Client: My target is NusB, a transcription antitermination protein from Planctomycetota: MTRRSRAREVALQVLYQSEVNPGTVATDIESFLVGRLRVAPLVDFARLLVAGVDTHCGELDKLLDARSENWRLSRMAATDRAVLRIALFELLHTDVPGPVAVDEAIQLARRYGSEASSRFVSGILGKLLADRDAAIILSPDA

My starting design is a 74-residue minibinder: SLAEELLDMVKDNFEDMVYWIPGTPDAEELKKLLDEFKEVLAKAKSDEEKRKLKDEFVAKFHKVFEEHYARKRQ

Predicted starting complex, target first:
Amino acid sequence: MTRRSRAREVALQVLYQSEVNPGTVATDIESFLVGRLRVAPLVDFARLLVAGVDTHCGELDKLLDARSENWRLSRMAATDRAVLRIALFELLHTDVPGPVAVDEAIQLARRYGSEASSRFVSGILGKLLADRDAAIILSPDA
Amino acid sequence: SLAEELLDMVKDNFEDMVYWIPGTPDAEELKKLLDEFKEVLAKAKSDEEKRKLKDEFVAKFHKVFEEHYARKRQ
Repeated sequence: MTRRSRAREVALQVLYQSEVNPGTVATDIESFLVGRLRVAPLVDFARLLVAGVDTHCGELDKLLDARSENWRLSRMAATDRAVLRIALFELLHTDVPGPVAVDEAIQLARRYGSEASSRFVSGILGKLLADRDAAIILSPDA
Repeated sequence: SLAEELLDMVKDNFEDMVYWIPGTPDAEELKKLLDEFKEVLAKAKSDEEKRKLKDEFVAKFHKVFEEHYARKRQ
């Protein structure tokens, strides 16, 4: 069985595509996930990430914007934004261990962003993980 | 090695992204950028140079891809 790291990479590709083309349709997304991952547990995980980010986008963006102090969300590279959204969704809405979600995000940012992307992503997610672990409520629905 | 990691990145992500816009002039430009990156990567002498070339490639690739969809919305 391939690693969940590959499923996150494919989810990143889909989220990037969907942001740059809002006309991207669900059947093309599903075909891409299945075609790239082939293994049902990994396809299921990537689908969870893509759908979860899409469903929770308003909540996720508010929290990211609040932690991006000297940065505007609109200045962020689309790949860095997608990486942050995946990781924060994992932190808030899955049982993925927080340090795992953060480490995976840093690796994605290093690989698919600029050299500065991993430091940027690490800084934001470090704050969010610390807030969650200190029992600071991240969800606006609480 | 870093060179192997960067070639895997190209294979695993960027080559597949071309298929979202098949049969377009922008798809041909993306293929050209992919080939050029592989060539300059093979000639690079240090990991620092390879990382710089990767950042330049990623920026160019994303610009072509994003401008493709910006034109379609007009």

What does the site look like?

Consultant: Every structure and binding change here is computed from a model of the interface, not measured. The binder's first helix lies against the target's Gln13, Phe32, Arg36 and Tyr112. Its third helix covers the target's Tyr16, Gln17, Val20 and Asn21. Each trial modifies the best design so far, the template.

Client: Which direction does affinity move with Val58→Ile?

Consultant: Upward, in the prediction. Val58, on the binder's third helix, only grazes the target's Tyr112, whereas isoleucine rests against it. The extra carbon probably fills space beside the ring. Ile58 joins the template.

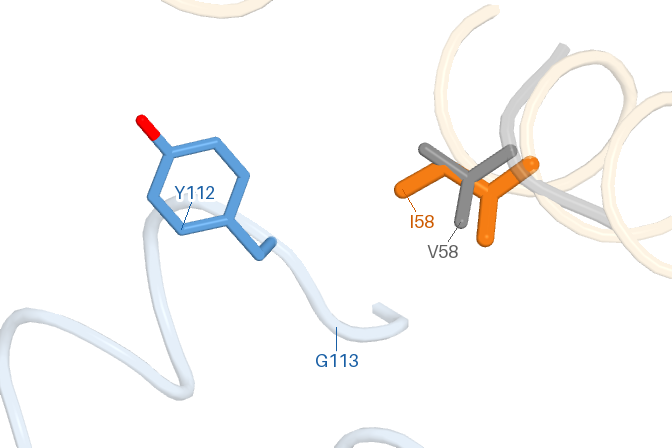
Val58→Ile beside target Tyr112 and Gly113, with the old side chain gray, the new one orange and target residues blue. The close-ups each come from a single predicted structure, whose polar contacts are dashed; some don't hold up in repeat predictions, and the text doesn't count them.

Client: Would Asp16→Phe strengthen the binder's grip?

Consultant: No, the predicted grip is much weaker. This first-helix aspartate touches the target's Phe32 and forms a salt bridge with its Arg36. With phenylalanine, the binder has no reliable placement, suggesting that this template depends on the charge pair. Asp16 stays.

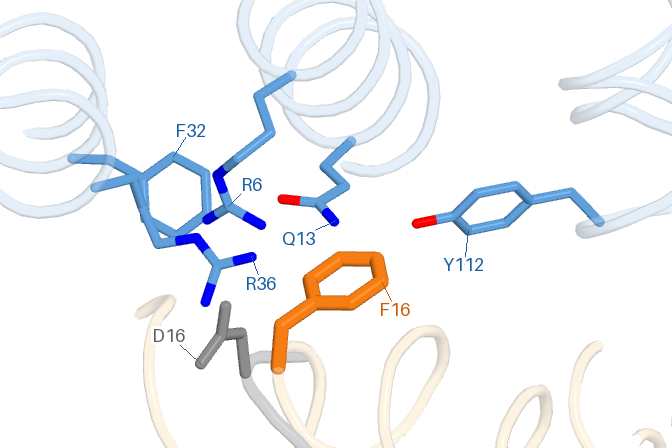
Asp16→Phe near target Arg6, Phe32 and Arg36.

Client: Evaluate the effect of Glu66→Trp.

Consultant: Predicted affinity decreases sharply. From the third helix, Glu66 hydrogen-bonds to the target's Tyr16 and lies against that ring and Val20. Tryptophan is bulkier and cannot accept that bond, which may be why no convincing complex emerges. Glu66 stays.

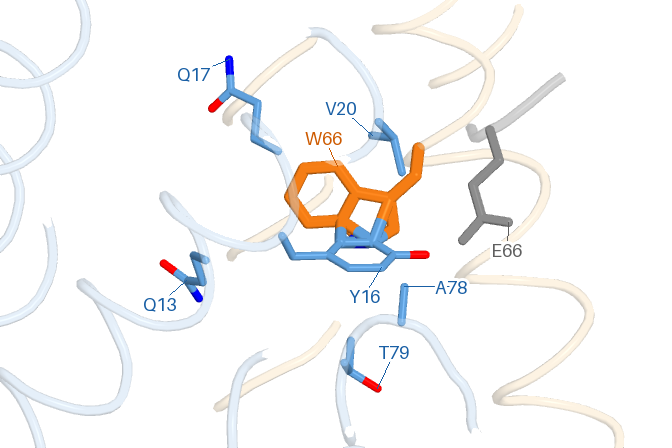
Glu66→Trp near target Tyr16, Val20 and Thr79.

Client: Where does affinity go with Tyr19→His, Val40→Ala and Tyr69→Phe together?

Consultant: Far downward, by prediction, so the template stands. Binder positions 19 and 40, on the first and second helices, make no lasting target contact before or after. Phe69 still meets the target's Val20 and Asn21 but lacks the hydroxyl that bonds to Gln17. The binder's Glu66 also loses its bond to target Tyr16, although Asn13 gains bonds to target Glu9 and Tyr112. No single substitution can be blamed.

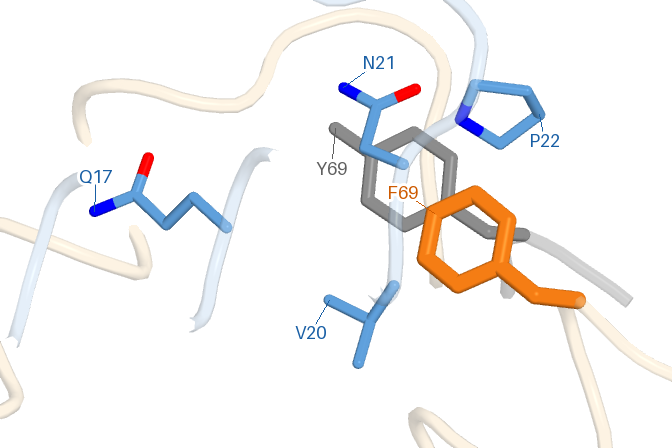
Tyr69→Phe near target Gln17, Val20 and Asn21.

Client: Would Glu66→Arg tighten binding?

Consultant: No, modelled binding weakens greatly. Arginine only brushes the target's Tyr16, giving up glutamate's hydrogen bond and its contact with target Val20. The tyrosine hydroxyl seems to prefer an acceptor here, and arginine is a donor. The template keeps Glu66.

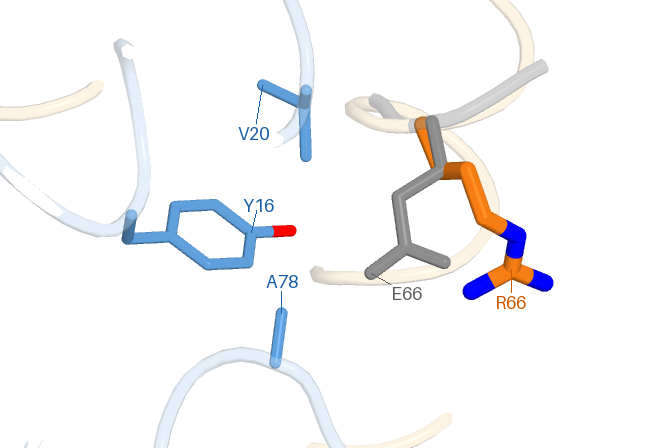
Glu66→Arg near target Tyr16, Val20 and Ala78.

Client: Assess Met9→Tyr, Trp20→Ala and Arg73→Met.

Consultant: Computed affinity falls steeply, and the template is unchanged. The binder's Met9 lies against target Arg111 and Tyr112, its Trp20 spans target Gln17, Thr24, Asp28 and Phe32, and its Arg73 bonds to the backbone of target Val20. The variant cannot be placed with confidence. Removing the broad tryptophan ring is a plausible cause, but either other substitution could contribute.

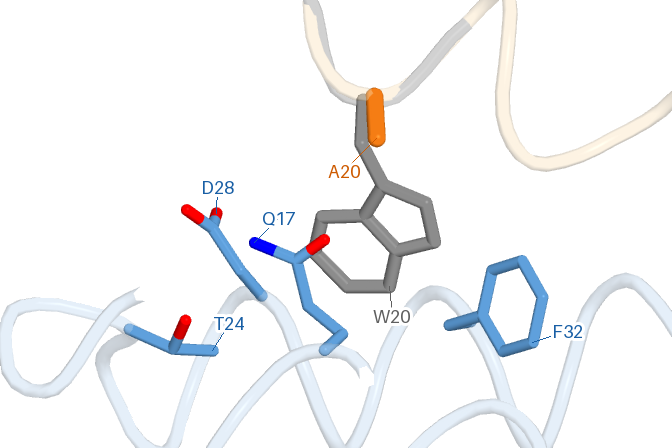
Trp20→Ala, laid onto the earlier design's pose, near target Gln17, Thr24, Asp28 and Phe32.

Client: Which way does Asp16→Ile move affinity?

Consultant: Far downward in the model, with no dependable bound arrangement. Like phenylalanine, isoleucine cannot pair with the target's Arg36, and a hydrophobic side chain near target Phe32 apparently does not compensate. Asp16 remains.

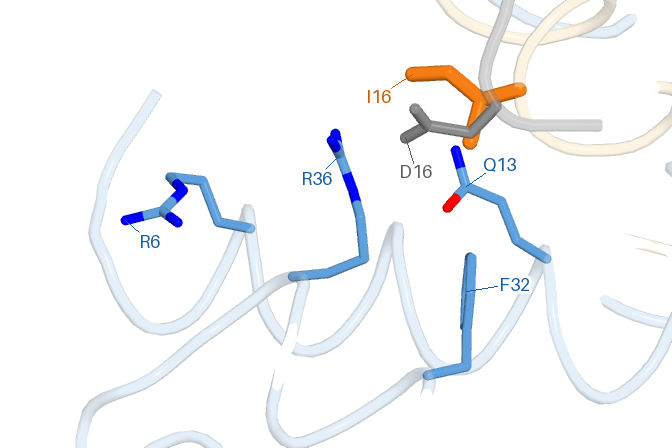
Asp16→Ile near target Arg6, Phe32 and Arg36.

Client: Would Asp8→Glu strengthen the grip?

Consultant: Yes, it strengthens predicted binding. Asp8, on the first helix, skims the target's Arg111, while the longer glutamate has no persistent partner. Elsewhere, binder Asp12 gains contact with target Arg6, and binder Asp55 loses contact with target Ser114. These shifts do not clearly explain the gain. Glu8 enters the template.

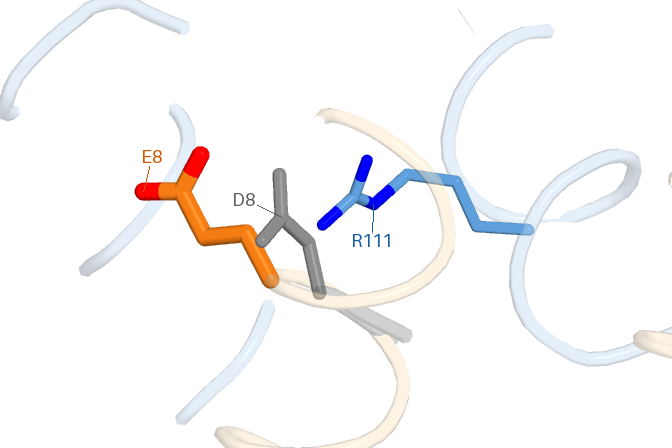
Asp8→Glu near target Arg111.

Client: Evaluate Asp16→Phe on this template.

Consultant: Expected affinity decreases greatly. Here the binder's Asp16 forms salt bridges with the target's Arg6 and Arg36 and touches its Gln13 and Phe32. Phenylalanine again leaves the binder's position uncertain, perhaps because nothing replaces those charge pairs. The template stands.

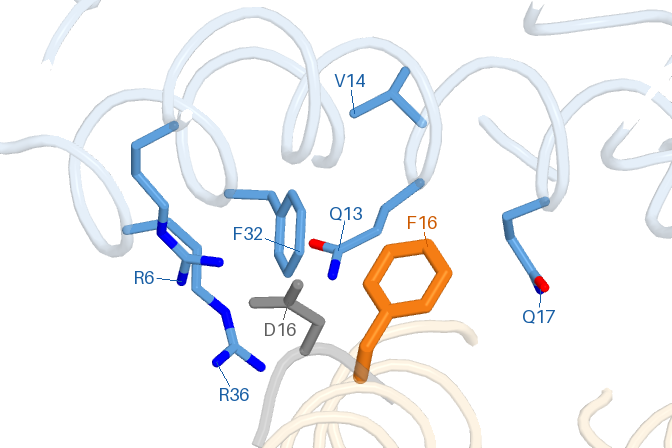
Asp16→Phe near target Arg6, Gln13, Phe32 and Arg36.

Client: Which direction does affinity take with Asp16→Glu, Tyr19→Val and Tyr69→His?

Consultant: Steeply downward, as modelled, so none is kept. Glu16 retains the salt bridge to target Arg36 but not Arg6. Val19 touches target Phe32 but cannot make the bonds that Tyr19 now donates to the backbone of target Ser31 and Phe32. His69 still bonds to target Gln17, with less packing there. Binder Glu15 also loses a salt bridge to target Arg36, while binder Asp12 and Asn13 gain hydrogen bonds. Keeping a negative charge at position 16 is evidently insufficient in this combination.

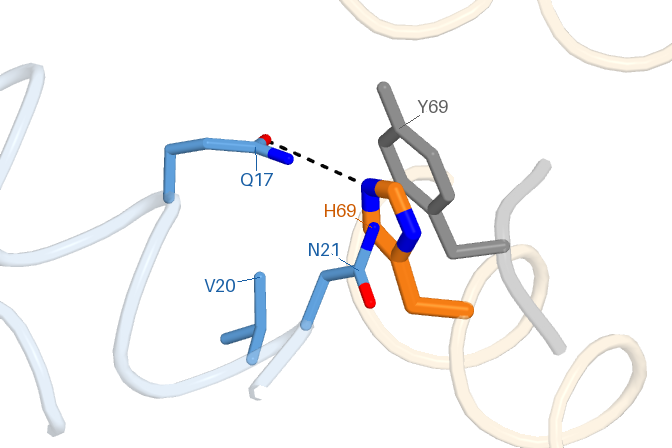
Tyr69→His near target Gln17, Val20 and Asn21.

Client: Would Asp16→Phe, Val18→Ser and Tyr19→His together improve the grip?

Consultant: Yes, predicted binding strengthens, and all three enter the template. Phe16 trades the arginine salt bridges for packing against the target's Gln13, Tyr16 and Tyr112, a largely aromatic patch suited to a ring. His19 keeps contact with target Phe32 without tyrosine's backbone bonds, and position 18 has no stable target contact either way. Binder Asp12 and Asn13 now engage target Arg111, through a salt bridge and a backbone bond respectively.

Phenylalanine alone fares badly on the same template, so one or both companion substitutions matter. They may let the first helix settle differently, bringing the ring to the tyrosines.

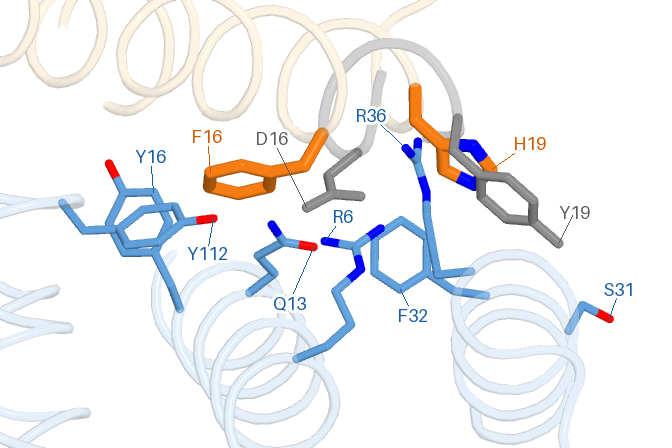
Asp16→Phe and Tyr19→His near target Gln13, Tyr16, Phe32 and Tyr112.

Client: What is the effect of Asn13→Tyr?

Consultant: Nothing discernible in predicted affinity. Tyrosine at this first-helix position keeps contact with the target's Tyr112 but drops the bond to its Arg111 backbone. Binder Asp12 switches its salt bridge from target Arg111 to Arg6, and binder Met9 replaces Phe16 against target Tyr112. The exchanges seem to cancel, and Asn13 stays.

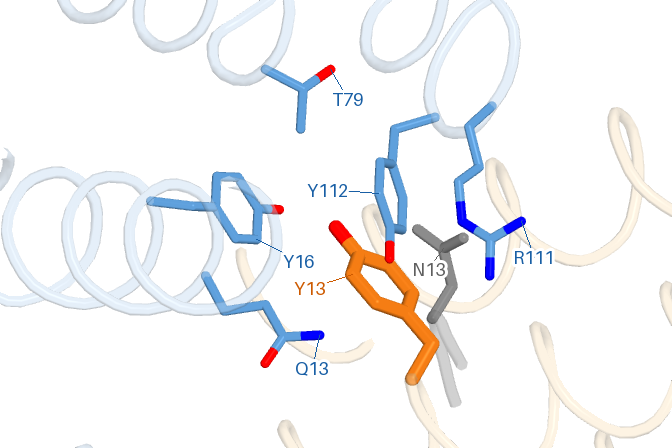
Asn13→Tyr near target Arg111 and Tyr112.

Client: Where does affinity move with Tyr69→Phe alone?

Consultant: Essentially nowhere, the model predicts. The ring still covers the target's Val20 and Asn21 while losing its bond and contact with Gln17, so the hydroxyl looks dispensable here. That cautions against blaming it for the earlier combination with Val40→Ala, though the template differs. Tyr69 is retained.

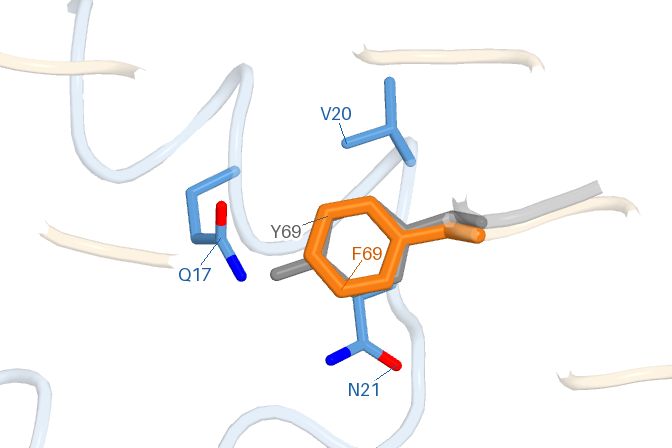
Tyr69→Phe beside target Gln17, Val20 and Asn21.

Client: Would Glu15→Asp, Phe65→Met and Tyr69→Asp strengthen binding?

Consultant: No, the computed grip weakens severely, and the template holds. Asp15 forms a salt bridge with target Arg36, which Glu15 hardly reaches. On the third helix, however, Met65 keeps target Tyr16 but loses Val20, and Asp69 keeps only target Val20. Neighbouring binder Glu66 loses its hydrogen bond and packing too. Removing both rings probably loosens this whole patch.

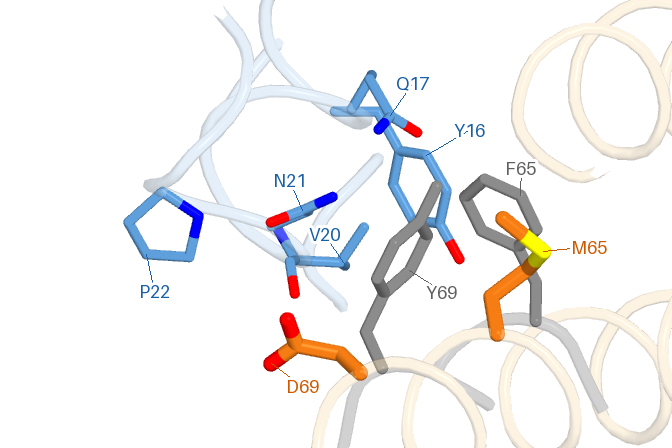
Tyr69→Asp and Phe65→Met near target Tyr16, Gln17, Val20 and Asn21.

Client: Evaluate Asn13→Gln, Phe16→Gln and Trp20→Leu.

Consultant: Predicted affinity drops heavily, with no trustworthy placement, so none carries forward. In the template, Asn13 and Phe16 both meet target Tyr112, while Trp20 stretches from target Gln17 to Phe32. Glutamine and leucine probably cannot replace the flat surfaces of the first helix's rings, though the individual effects are inseparable.

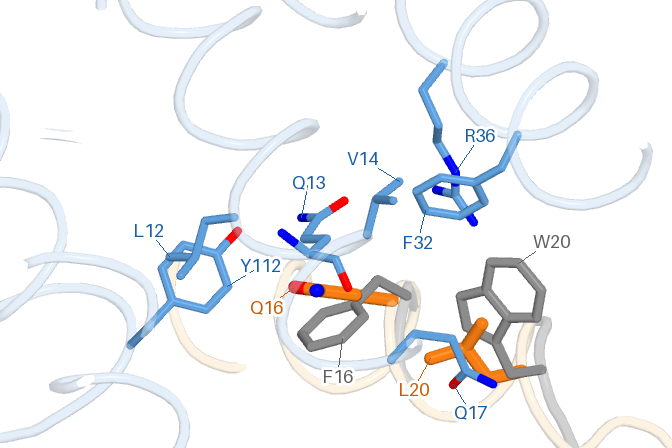
Trp20→Leu and Phe16→Gln, laid onto the earlier design's pose, near target Gln13, Gln17, Phe32 and Tyr112.

Client: Which way does affinity go with Phe16→Ile, Met17→Leu and Ile58→Val?

Consultant: Downward, in the prediction, leaving the template as it is. Ile16 reaches the target's Gln13 and Tyr112 but not its Tyr16. Leu17 preserves methionine's contact with target Tyr16, and Val58 sits against target Tyr112, which Ile58 now only grazes. Binder His62 trades a backbone bond to target Tyr112 for contact with Tyr16. The lost ring may matter, but the contacts give no clean explanation, and they show that isoleucine's closer fit at 58 depends on context.

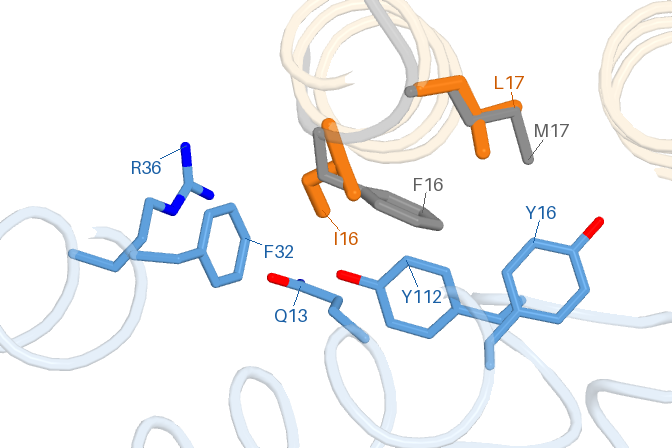
Phe16→Ile and Met17→Leu near target Gln13, Tyr16 and Tyr112.

Client: Would Phe16→Leu, Phe65→His and Arg73→Thr give a firmer hold?

Consultant: No, the expected hold is far weaker, and none is adopted. Leu16 keeps phenylalanine's partners. His65 stays against target Tyr16 and gains a bond to Gln17 but leaves Val20, while the short Thr73 loses arginine's bond to that valine's backbone. Weaker engagement around target Val20 is a reasonable suspect, though no substitution is isolated.

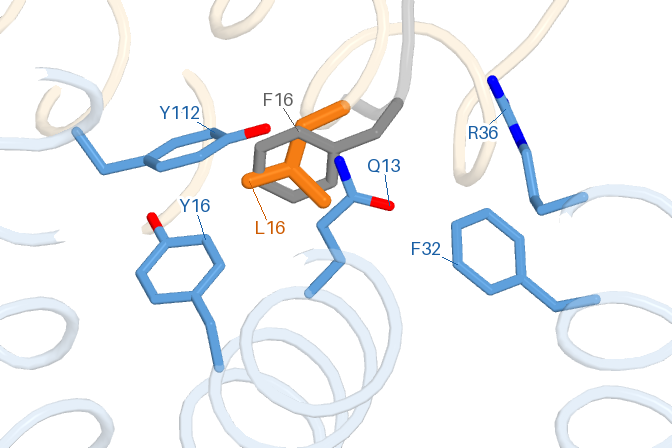
Phe16→Leu near target Gln13, Tyr16 and Tyr112.

Client: Assess the effect of Tyr69→Gln.

Consultant: There is no clear effect on computed affinity. Glutamine keeps the hydrogen bond to target Gln17, adds one to Asn21, and still lies against Val20 and Asn21. Binder Arg73 also gains contact with target Asn21. A long, neutral amide can apparently stand in for the ring. The template keeps Tyr69.

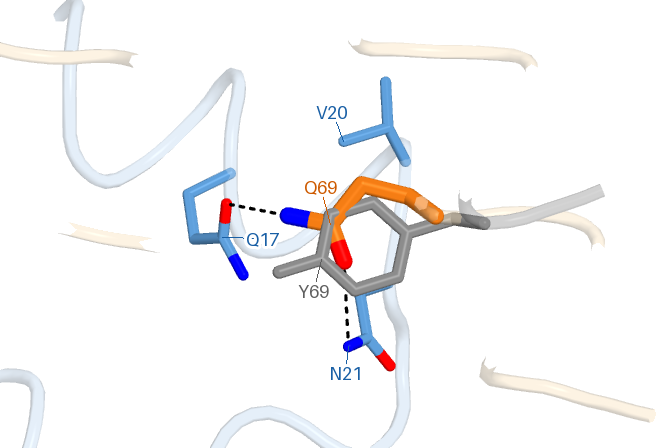
Tyr69→Gln near target Gln17, Val20 and Asn21.

Client: Which design is best overall?

Consultant: The one carrying Asp8→Glu, Asp16→Phe, Val18→Ser, Tyr19→His and Val58→Ile. It is predicted to bind far better than the start, with a confidently modelled interface: SLAEELLEMVKDNFEFMSHWIPGTPDAEELKKLLDEFKEVLAKAKSDEEKRKLKDEFIAKFHKVFEEHYARKRQ

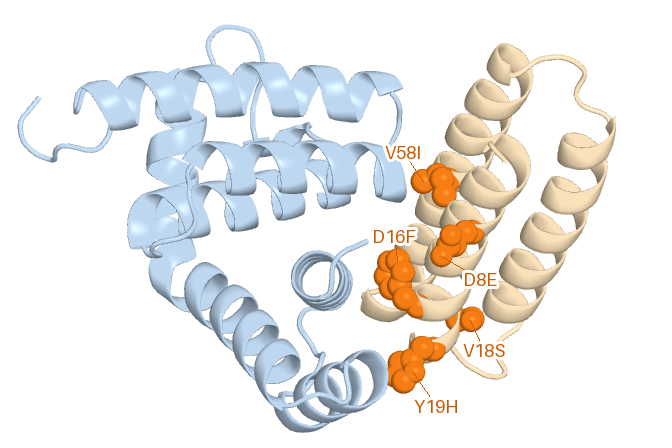
The final complex, with the target pale blue, the binder pale orange and side chains that differ from the start as orange spheres.

Client: What does this target want from a binder?

Consultant: On the first helix, the predictions favor broad rings: Phe16 against target Gln13, Tyr16 and Tyr112, and Trp20 across target Gln17, Thr24, Asp28 and Phe32, although the evidence for tryptophan comes only from combined substitutions. Phe16 is favored in the company of Ser18 and His19. Without them, aspartate facing the target's arginines is preferred, and a lone hydrophobic replacement is best avoided. Glu8 and Ile58 each improve predicted binding, though Glu8 has no obvious structural explanation.

On the third helix, the predictions favor enclosing the target's Tyr16 and Val20 with a hydrophobic ring at 65, a hydrogen-bond acceptor at 66 and a long donor at 73. Position 69 accepts tyrosine, phenylalanine or glutamine, all of which cover target Val20 and Asn21. They disfavor tryptophan or arginine in place of Glu66, and combinations that strip contacts from around the target's Val20.